The target is a DUF5133 domain-containing protein from Actinomycetes: MTSVVLLPAKAVVSRQLDEYRAWERLLVADPADRVVRTHFENTAYTLCVLMGECTARAAAEAAERYLRPRTTRRPRPAPSRSRPAPDPRGR

The starting design is a 90-residue helical minibinder: SLREELEEAARKFHRKLIELGREAGVSPEGPYRIQQGKVRLVRVAGDKEAIRDIKRVIREEIDEVFKENPEAREELKELLEELVEAAEAQ

Co-folded model of the target and the binder:
Amino acid sequence: MTSVVLLPAKAVVSRQLDEYRAWERLLVADPADRVVRTHFENTAYTLCVLMGECTARAAAEAAERYLRPRTTRRPRPAPSRSRPAPDPRGR
Amino acid sequence: SLREELEEAARKFHRKLIELGREAGVSPEGPYRIQQGKVRLVRVAGDKEAIRDIKRVIREEIDEVFKENPEAREELKELLEELVEAAEAQ
């Protein structure tokens, strides 16, 4: 049937990561806002559950890895570049 | 439709799992395993024997993860029954 570990749909992961990042930005802008903090904490926990990680940082990193193209070898070199500088899709 | 009912039951289960896991303060690892079981259950919808086997596994995980939270266990098992009924109807 399926493997022991099922990977979540990429669209679901992408949406959850975007929500996490959006609330993270709002929290940074207003760290004392309890409503913002609650939403951030909920999206962080949800992302952790989705990715199977224990911290929001690890979960976000896992989501980013999961969403980038898996192989570093590309069929065509056209957009191929040396390692992306500060791009989260770097190796 | 039957498909929409299944998807709604799965979303309801997911939302409550997250809420109860966070409220209980359990490590996300537990809810992750339960969520994996839910995904498997949805994928085998219509296959009563597979559904029964997966339901048993999910119930065992709920008992383990929420062993100190009897109300959470009961609530999740109730929602699991709704999800199973929807999956069996496919």

The site is a helical stretch of the target from Asn42 to Met51, with the following loop through Cys54 and the N-terminal segment around Leu6. Binder helix 1 and the start of helix 2 meet target Tyr45 and Val49, while later turns of helix 2 lie against Leu6. All structures and binding effects here are computed, and would take experiments to confirm. Each candidate is built on the best design so far, the reference, and compared with it.

Candidate 1, p.Arg22Glu/p.Glu29Pro, is predicted to bind far worse. In the reference, binder Arg22 in helix 1 lies against target Asn42 and Tyr45, and Glu29 in helix 2 touches target Cys54. The variant has no reliable placement on the target. Either the charge reversal or a proline constraining the start of helix 2 could be responsible, and neither is kept.

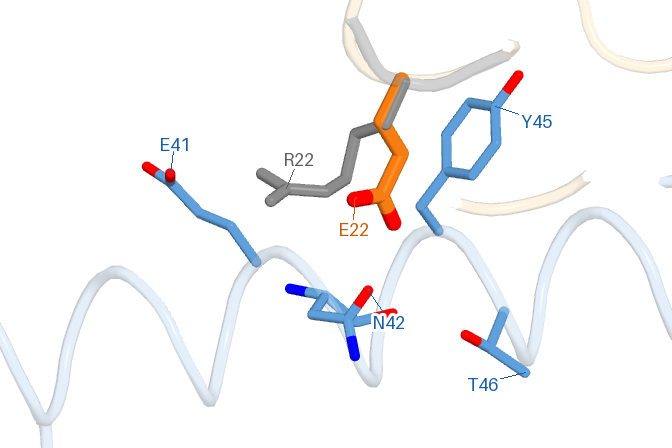
The p.Arg22Glu swap, with the old side chain in gray, the new one in orange, and target Glu41, Asn42, Tyr45 and Thr46 in blue. Throughout, dashed lines are the polar contacts of just the one model drawn; only those that persist from model to model count as bonds in the text.

Candidate 2 is p.Glu29Arg, and the predicted effect is positive. Arginine rests against target Cys54 just as glutamate does, so that contact does not explain the gain. A positive charge may be better suited to a target loop that carries Glu53. This becomes the reference.

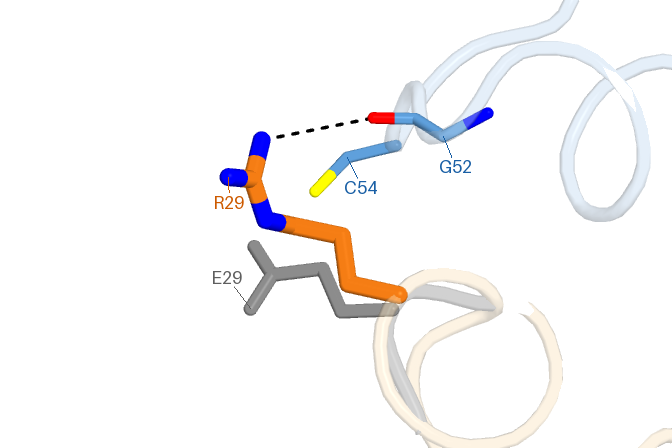
The p.Glu29Arg swap beside target Gly52 and Cys54.

For candidate 3, p.Gly21Asp/p.Gln36Asn, the predicted effect is strongly negative. In the reference, the backbone of binder Gly21 hydrogen-bonds to target Tyr45, and binder Gln36 to the backbone of target Leu6. No trustworthy complex emerges with the swaps. Aspartate may crowd a spot that had no side chain, and asparagine may be too short to reach Leu6, but the two cannot be separated.

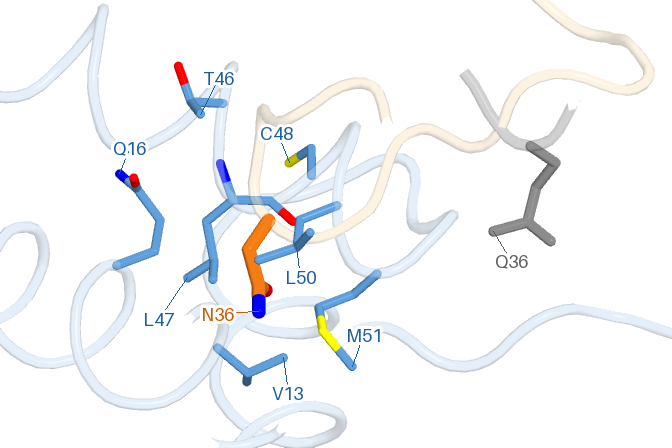
The p.Gln36Asn swap, with target residues including Thr46, Leu47, Leu50 and Met51.

Candidate 4, p.Arg22Asp, is predicted to bind much worse. In the current reference, binder Arg22 hydrogen-bonds to target Asn42 as well as lying against it and Tyr45. With aspartate, the binder's position becomes uncertain. This single swap shows that the position matters, probably because a short acid offers neither arginine's reach nor its hydrogen-bond donors, and may be repelled by target Glu41.

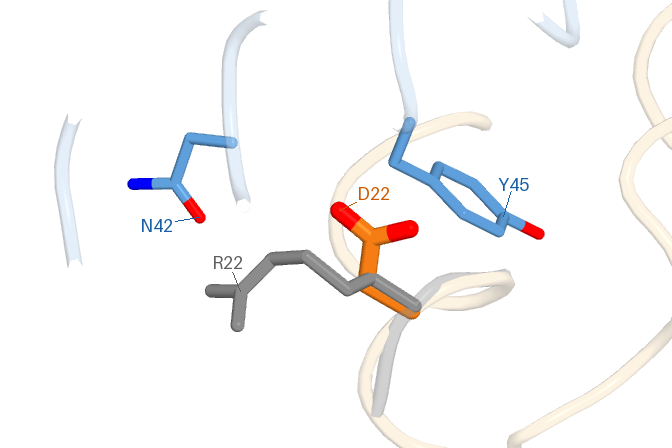
The p.Arg22Asp swap next to target Asn42 and Tyr45.

With p.Pro28Leu, candidate 5 has a large negative predicted effect. Binder Pro28, at the start of helix 2, nestles among target Tyr45, Cys48 and Val49, whereas the leucine variant finds no convincing fit. Hydrophobicity alone seems insufficient: proline's compact ring probably matches this surface while also setting the local backbone.

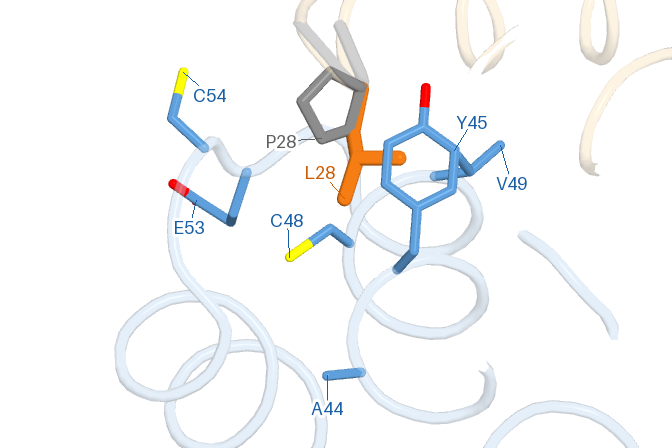
The p.Pro28Leu swap among target Tyr45, Cys48, Val49 and their neighbors.

Candidate 6, p.Ile18Leu/p.Gln36Met, is predicted to bind worse. In helix 1, binder Leu18 touches target Thr46 and Val49, where the reference isoleucine touches only Val49. Binder Met36 leans on target Leu6 but gives up the hydrogen bond to its backbone, and the bond from binder Arg22 to target Asn42 also disappears. The nonpolar contacts apparently do not make up for the polar ones lost.

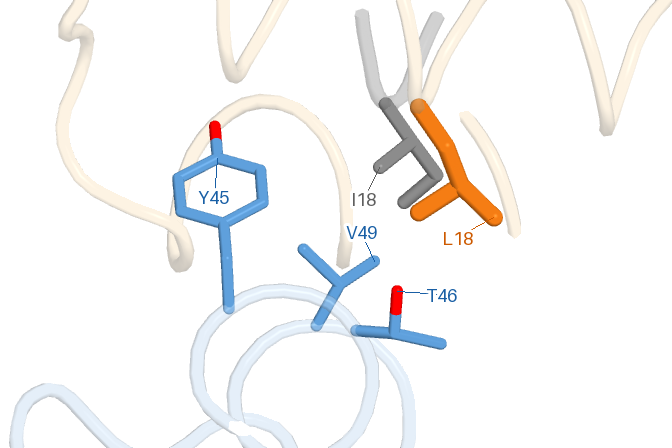
The p.Ile18Leu swap facing target Tyr45, Thr46 and Val49.

The predicted effect of p.Pro28Ala/p.Pro31Ile, candidate 7, is strongly negative. Both binder prolines contact target Val49 in the reference, with Pro28 also meeting Tyr45 and Cys48. The variant's contacts are too uncertain to read. Replacing both rings plausibly reshapes the start of helix 2, though each swap's share is unknown.

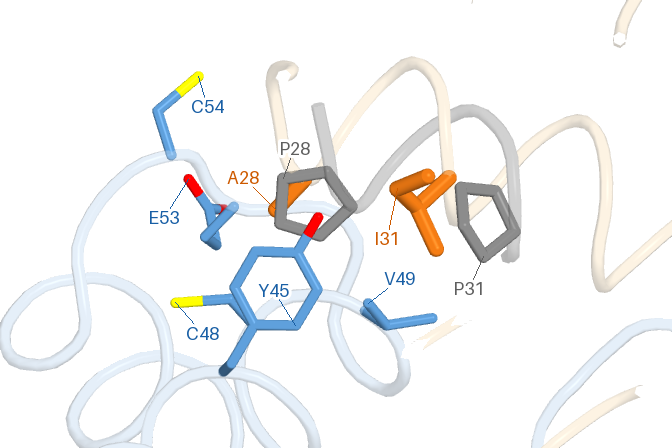
The p.Pro28Ala/p.Pro31Ile swaps, with target residues including Tyr45, Cys48 and Val49.

Candidate 8 carries p.Gly21Ala/p.Pro28Arg and is predicted to bind far worse. Both original binder residues engage target Tyr45, the glycine through its backbone and the proline through its ring. The variant cannot be placed with confidence. Each swap adds bulk, so crowding around that tyrosine is a reasonable guess.

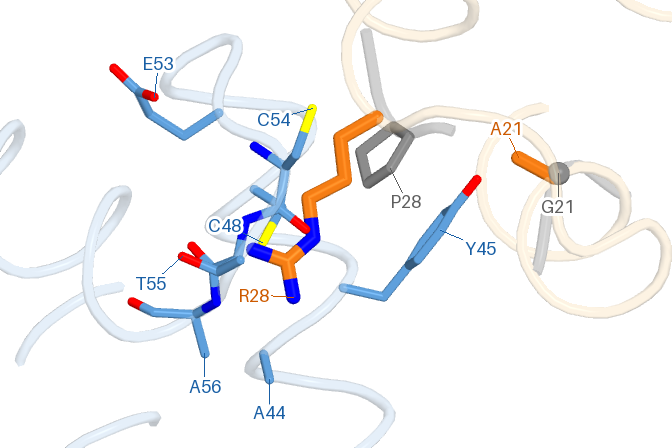
The p.Gly21Ala/p.Pro28Arg swaps, with target residues including Tyr45, Cys48, Glu53 and Cys54.

For candidate 9, p.Arg22Glu/p.Gln36Leu, predicted binding is much worse. The swaps remove the side chains that hydrogen-bond to target Asn42 and the target Leu6 backbone, and no well-defined complex remains. The result agrees with the earlier acids at binder position 22, although leucine could contribute as well.

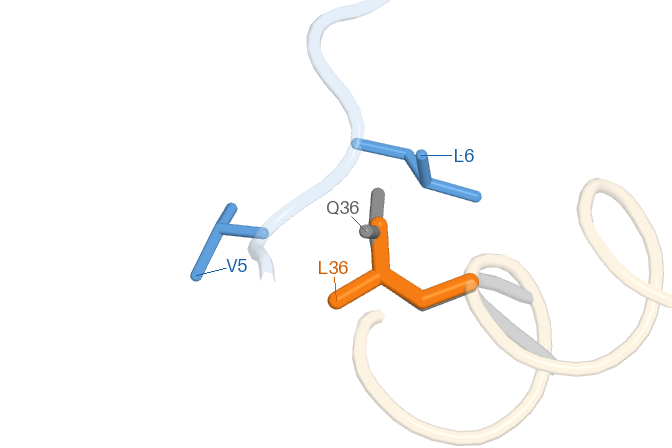
The p.Gln36Leu swap beside target Val5 and Leu6.

Candidate 10, p.Val39Phe/p.Arg43Ile, has a strongly negative predicted effect. In the reference, binder Val39 and Arg43 sit a turn apart on helix 2, both against target Leu6. How the variant would sit is unresolved. A rigid phenyl ring may be too bulky here, or isoleucine may lack arginine's reach.

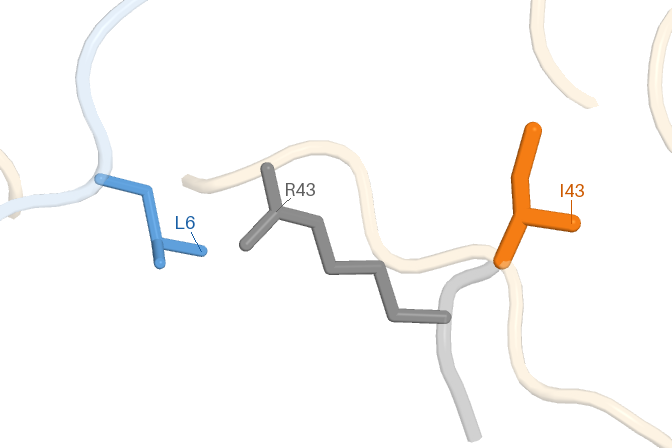
The p.Arg43Ile swap near target Leu6.

Candidate 11 is p.Gln36Leu alone, and it is predicted to bind far worse. Leucine's side chain cannot reproduce the hydrogen bond from binder Gln36 to the target Leu6 backbone, and the model settles on no dependable arrangement. This swap is therefore damaging even with binder Arg22 intact, which suggests that glutamine helps hold the target's N-terminal segment. The reference is still candidate 2.

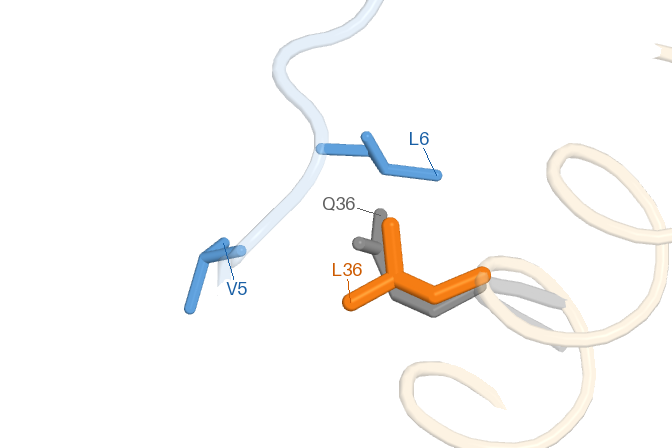
The p.Gln36Leu swap with target Val5 and Leu6.

Candidate 12, p.Tyr32Trp/p.Lys77Glu, is predicted to bind better. Binder Tyr32 contacts target Val49, Met51 and Gly52, and tryptophan keeps Val49 and Gly52 while trading Met51 for Val5. Its larger ring may help tie the target's helix and N-terminal segment together. Binder position 77, in helix 4, makes no persistent target contact before or after, but a contribution from its charge cannot be excluded. Both swaps are carried forward.

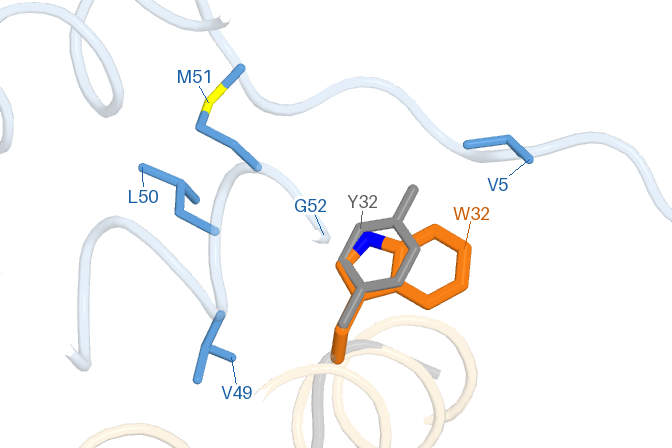
The p.Tyr32Trp swap among target Val5, Val49, Leu50, Met51 and Gly52.

With p.Ile18Phe, candidate 13 is predicted to bind much worse. Phenylalanine meets target Thr46 and Val49, as isoleucine does in this reference, while farther away binder Arg40 loses touch with target Leu6. The local contacts do not explain so large a drop, though the bigger ring might shift the binder on the target.

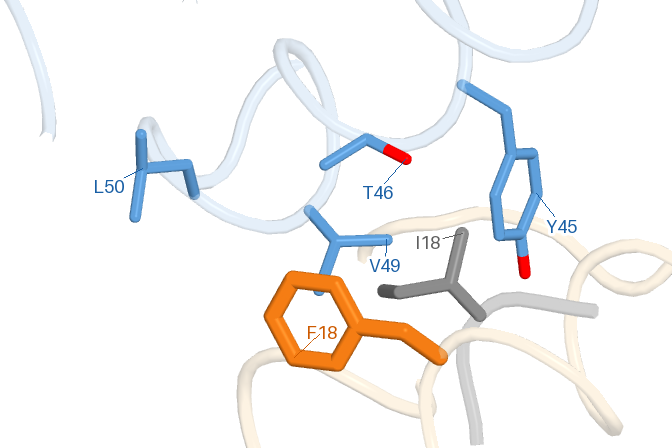
The p.Ile18Phe swap facing target Tyr45, Thr46, Val49 and Leu50.

Candidate 14 is p.Pro28Phe/p.Trp32Tyr, and the predicted effect is large and negative. The reference has binder Pro28 against target Tyr45, Cys48 and Val49, and binder Trp32 against target Val5, Val49 and Gly52. The variant yields no credible interface. Since earlier designs form a modelled complex with Tyr32, losing the proline is the likelier main cause.

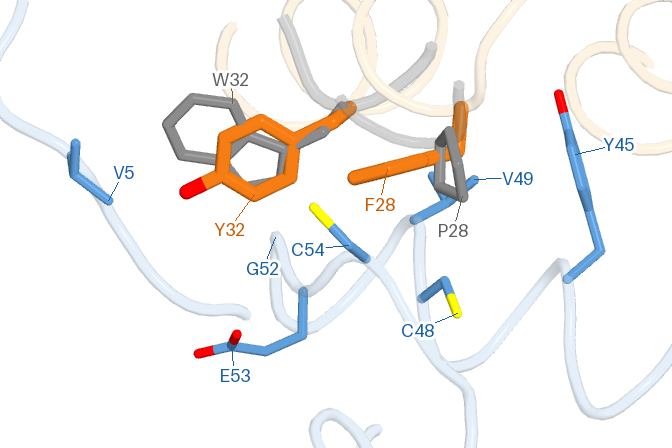
The p.Pro28Phe/p.Trp32Tyr swaps, with target residues including Val5, Tyr45, Cys48, Val49 and Gly52.

For candidate 15, p.Arg33Lys/p.Val39Leu, the predicted effect is positive. Binder position 33 has no lasting target contact with either side chain. Binder Leu39 keeps valine's contact with target Leu6, while binder Gln36 stops packing against that residue. A longer aliphatic side chain may meet Leu6 more comfortably, though neither swap is tested alone. Both enter the reference.

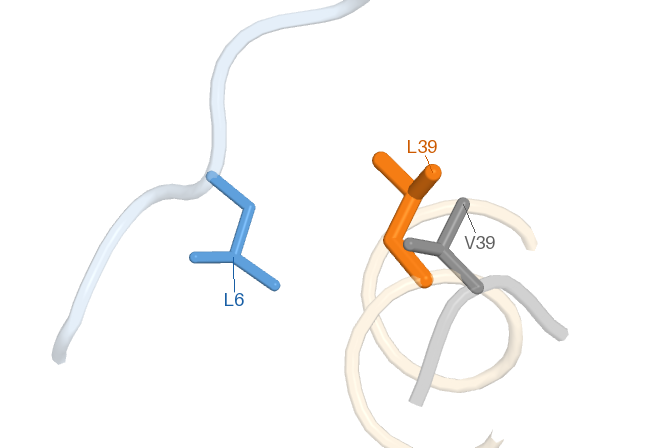
The p.Val39Leu swap beside target Leu6.

Candidate 16, p.Leu39Met/p.Val44Asp, is predicted to bind better. Methionine maintains the contact with target Leu6, and binder Arg43 loses its own. Binder position 44, on helix 2, does not consistently touch the target as valine or aspartate. Methionine's flexibility may improve the fit, or aspartate may act indirectly; the contacts do not decide between them. Both swaps are kept.

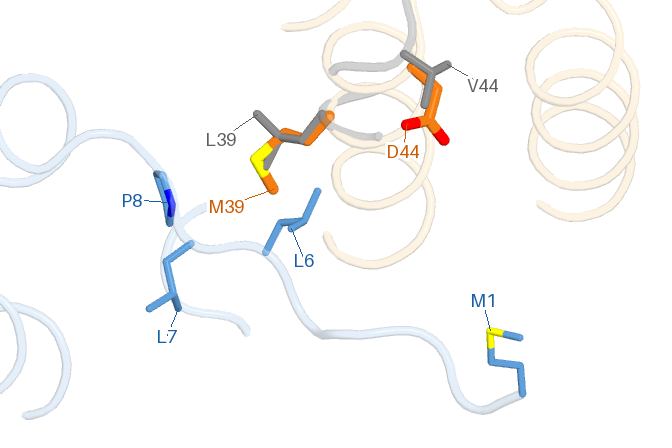
The p.Leu39Met/p.Val44Asp swaps with target Met1, Leu6, Leu7 and Pro8.

The best design overall is candidate 16, which differs from the start by p.Glu29Arg/p.Tyr32Trp/p.Arg33Lys/p.Val39Met/p.Val44Asp/p.Lys77Glu. It is predicted to bind far better than the starting design, and its interface is modelled with confidence.

Its sequence is: SLREELEEAARKFHRKLIELGREAGVSPRGPWKIQQGKMRLVRDAGDKEAIRDIKRVIREEIDEVFKENPEAREELEELLEELVEAAEAQ

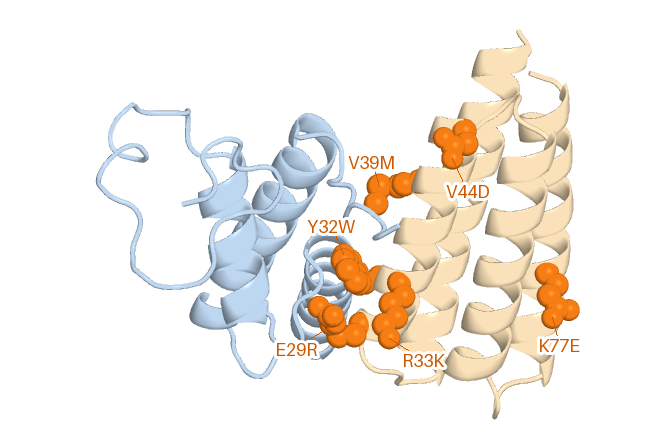
The whole final complex, with the target in pale blue, the binder in pale orange, and side chains that differ from the start as orange spheres.

Against the target's helix, the predictions favor a close fit around Tyr45 and Val49. The binder supplies it with Ile18, Pro28 and Pro31, and with backbone hydrogen bonds from Gly21 and Val26 to target Tyr45. Single swaps support keeping Ile18 and Pro28, whereas Gly21 and Pro31 change only in pairs and Val26 is untested. The predictions also favor long polar side chains at binder positions 22 and 36: arginine reaching target Asn42, and glutamine reaching the backbone of target Leu6.

Along binder helix 2, the preferred residues are arginine at 29 beside target Cys54, tryptophan at 32 spanning target Val5 and Val49, and a flexible hydrophobic side chain such as methionine at 39 against target Leu6. Of these, only the arginine's benefit is isolated. The changes to avoid in the binder, by these predictions, are replacing Pro28, putting an acid at 22, making 36 shorter or nonpolar, and placing phenylalanine at 18 or, less certainly, at 39.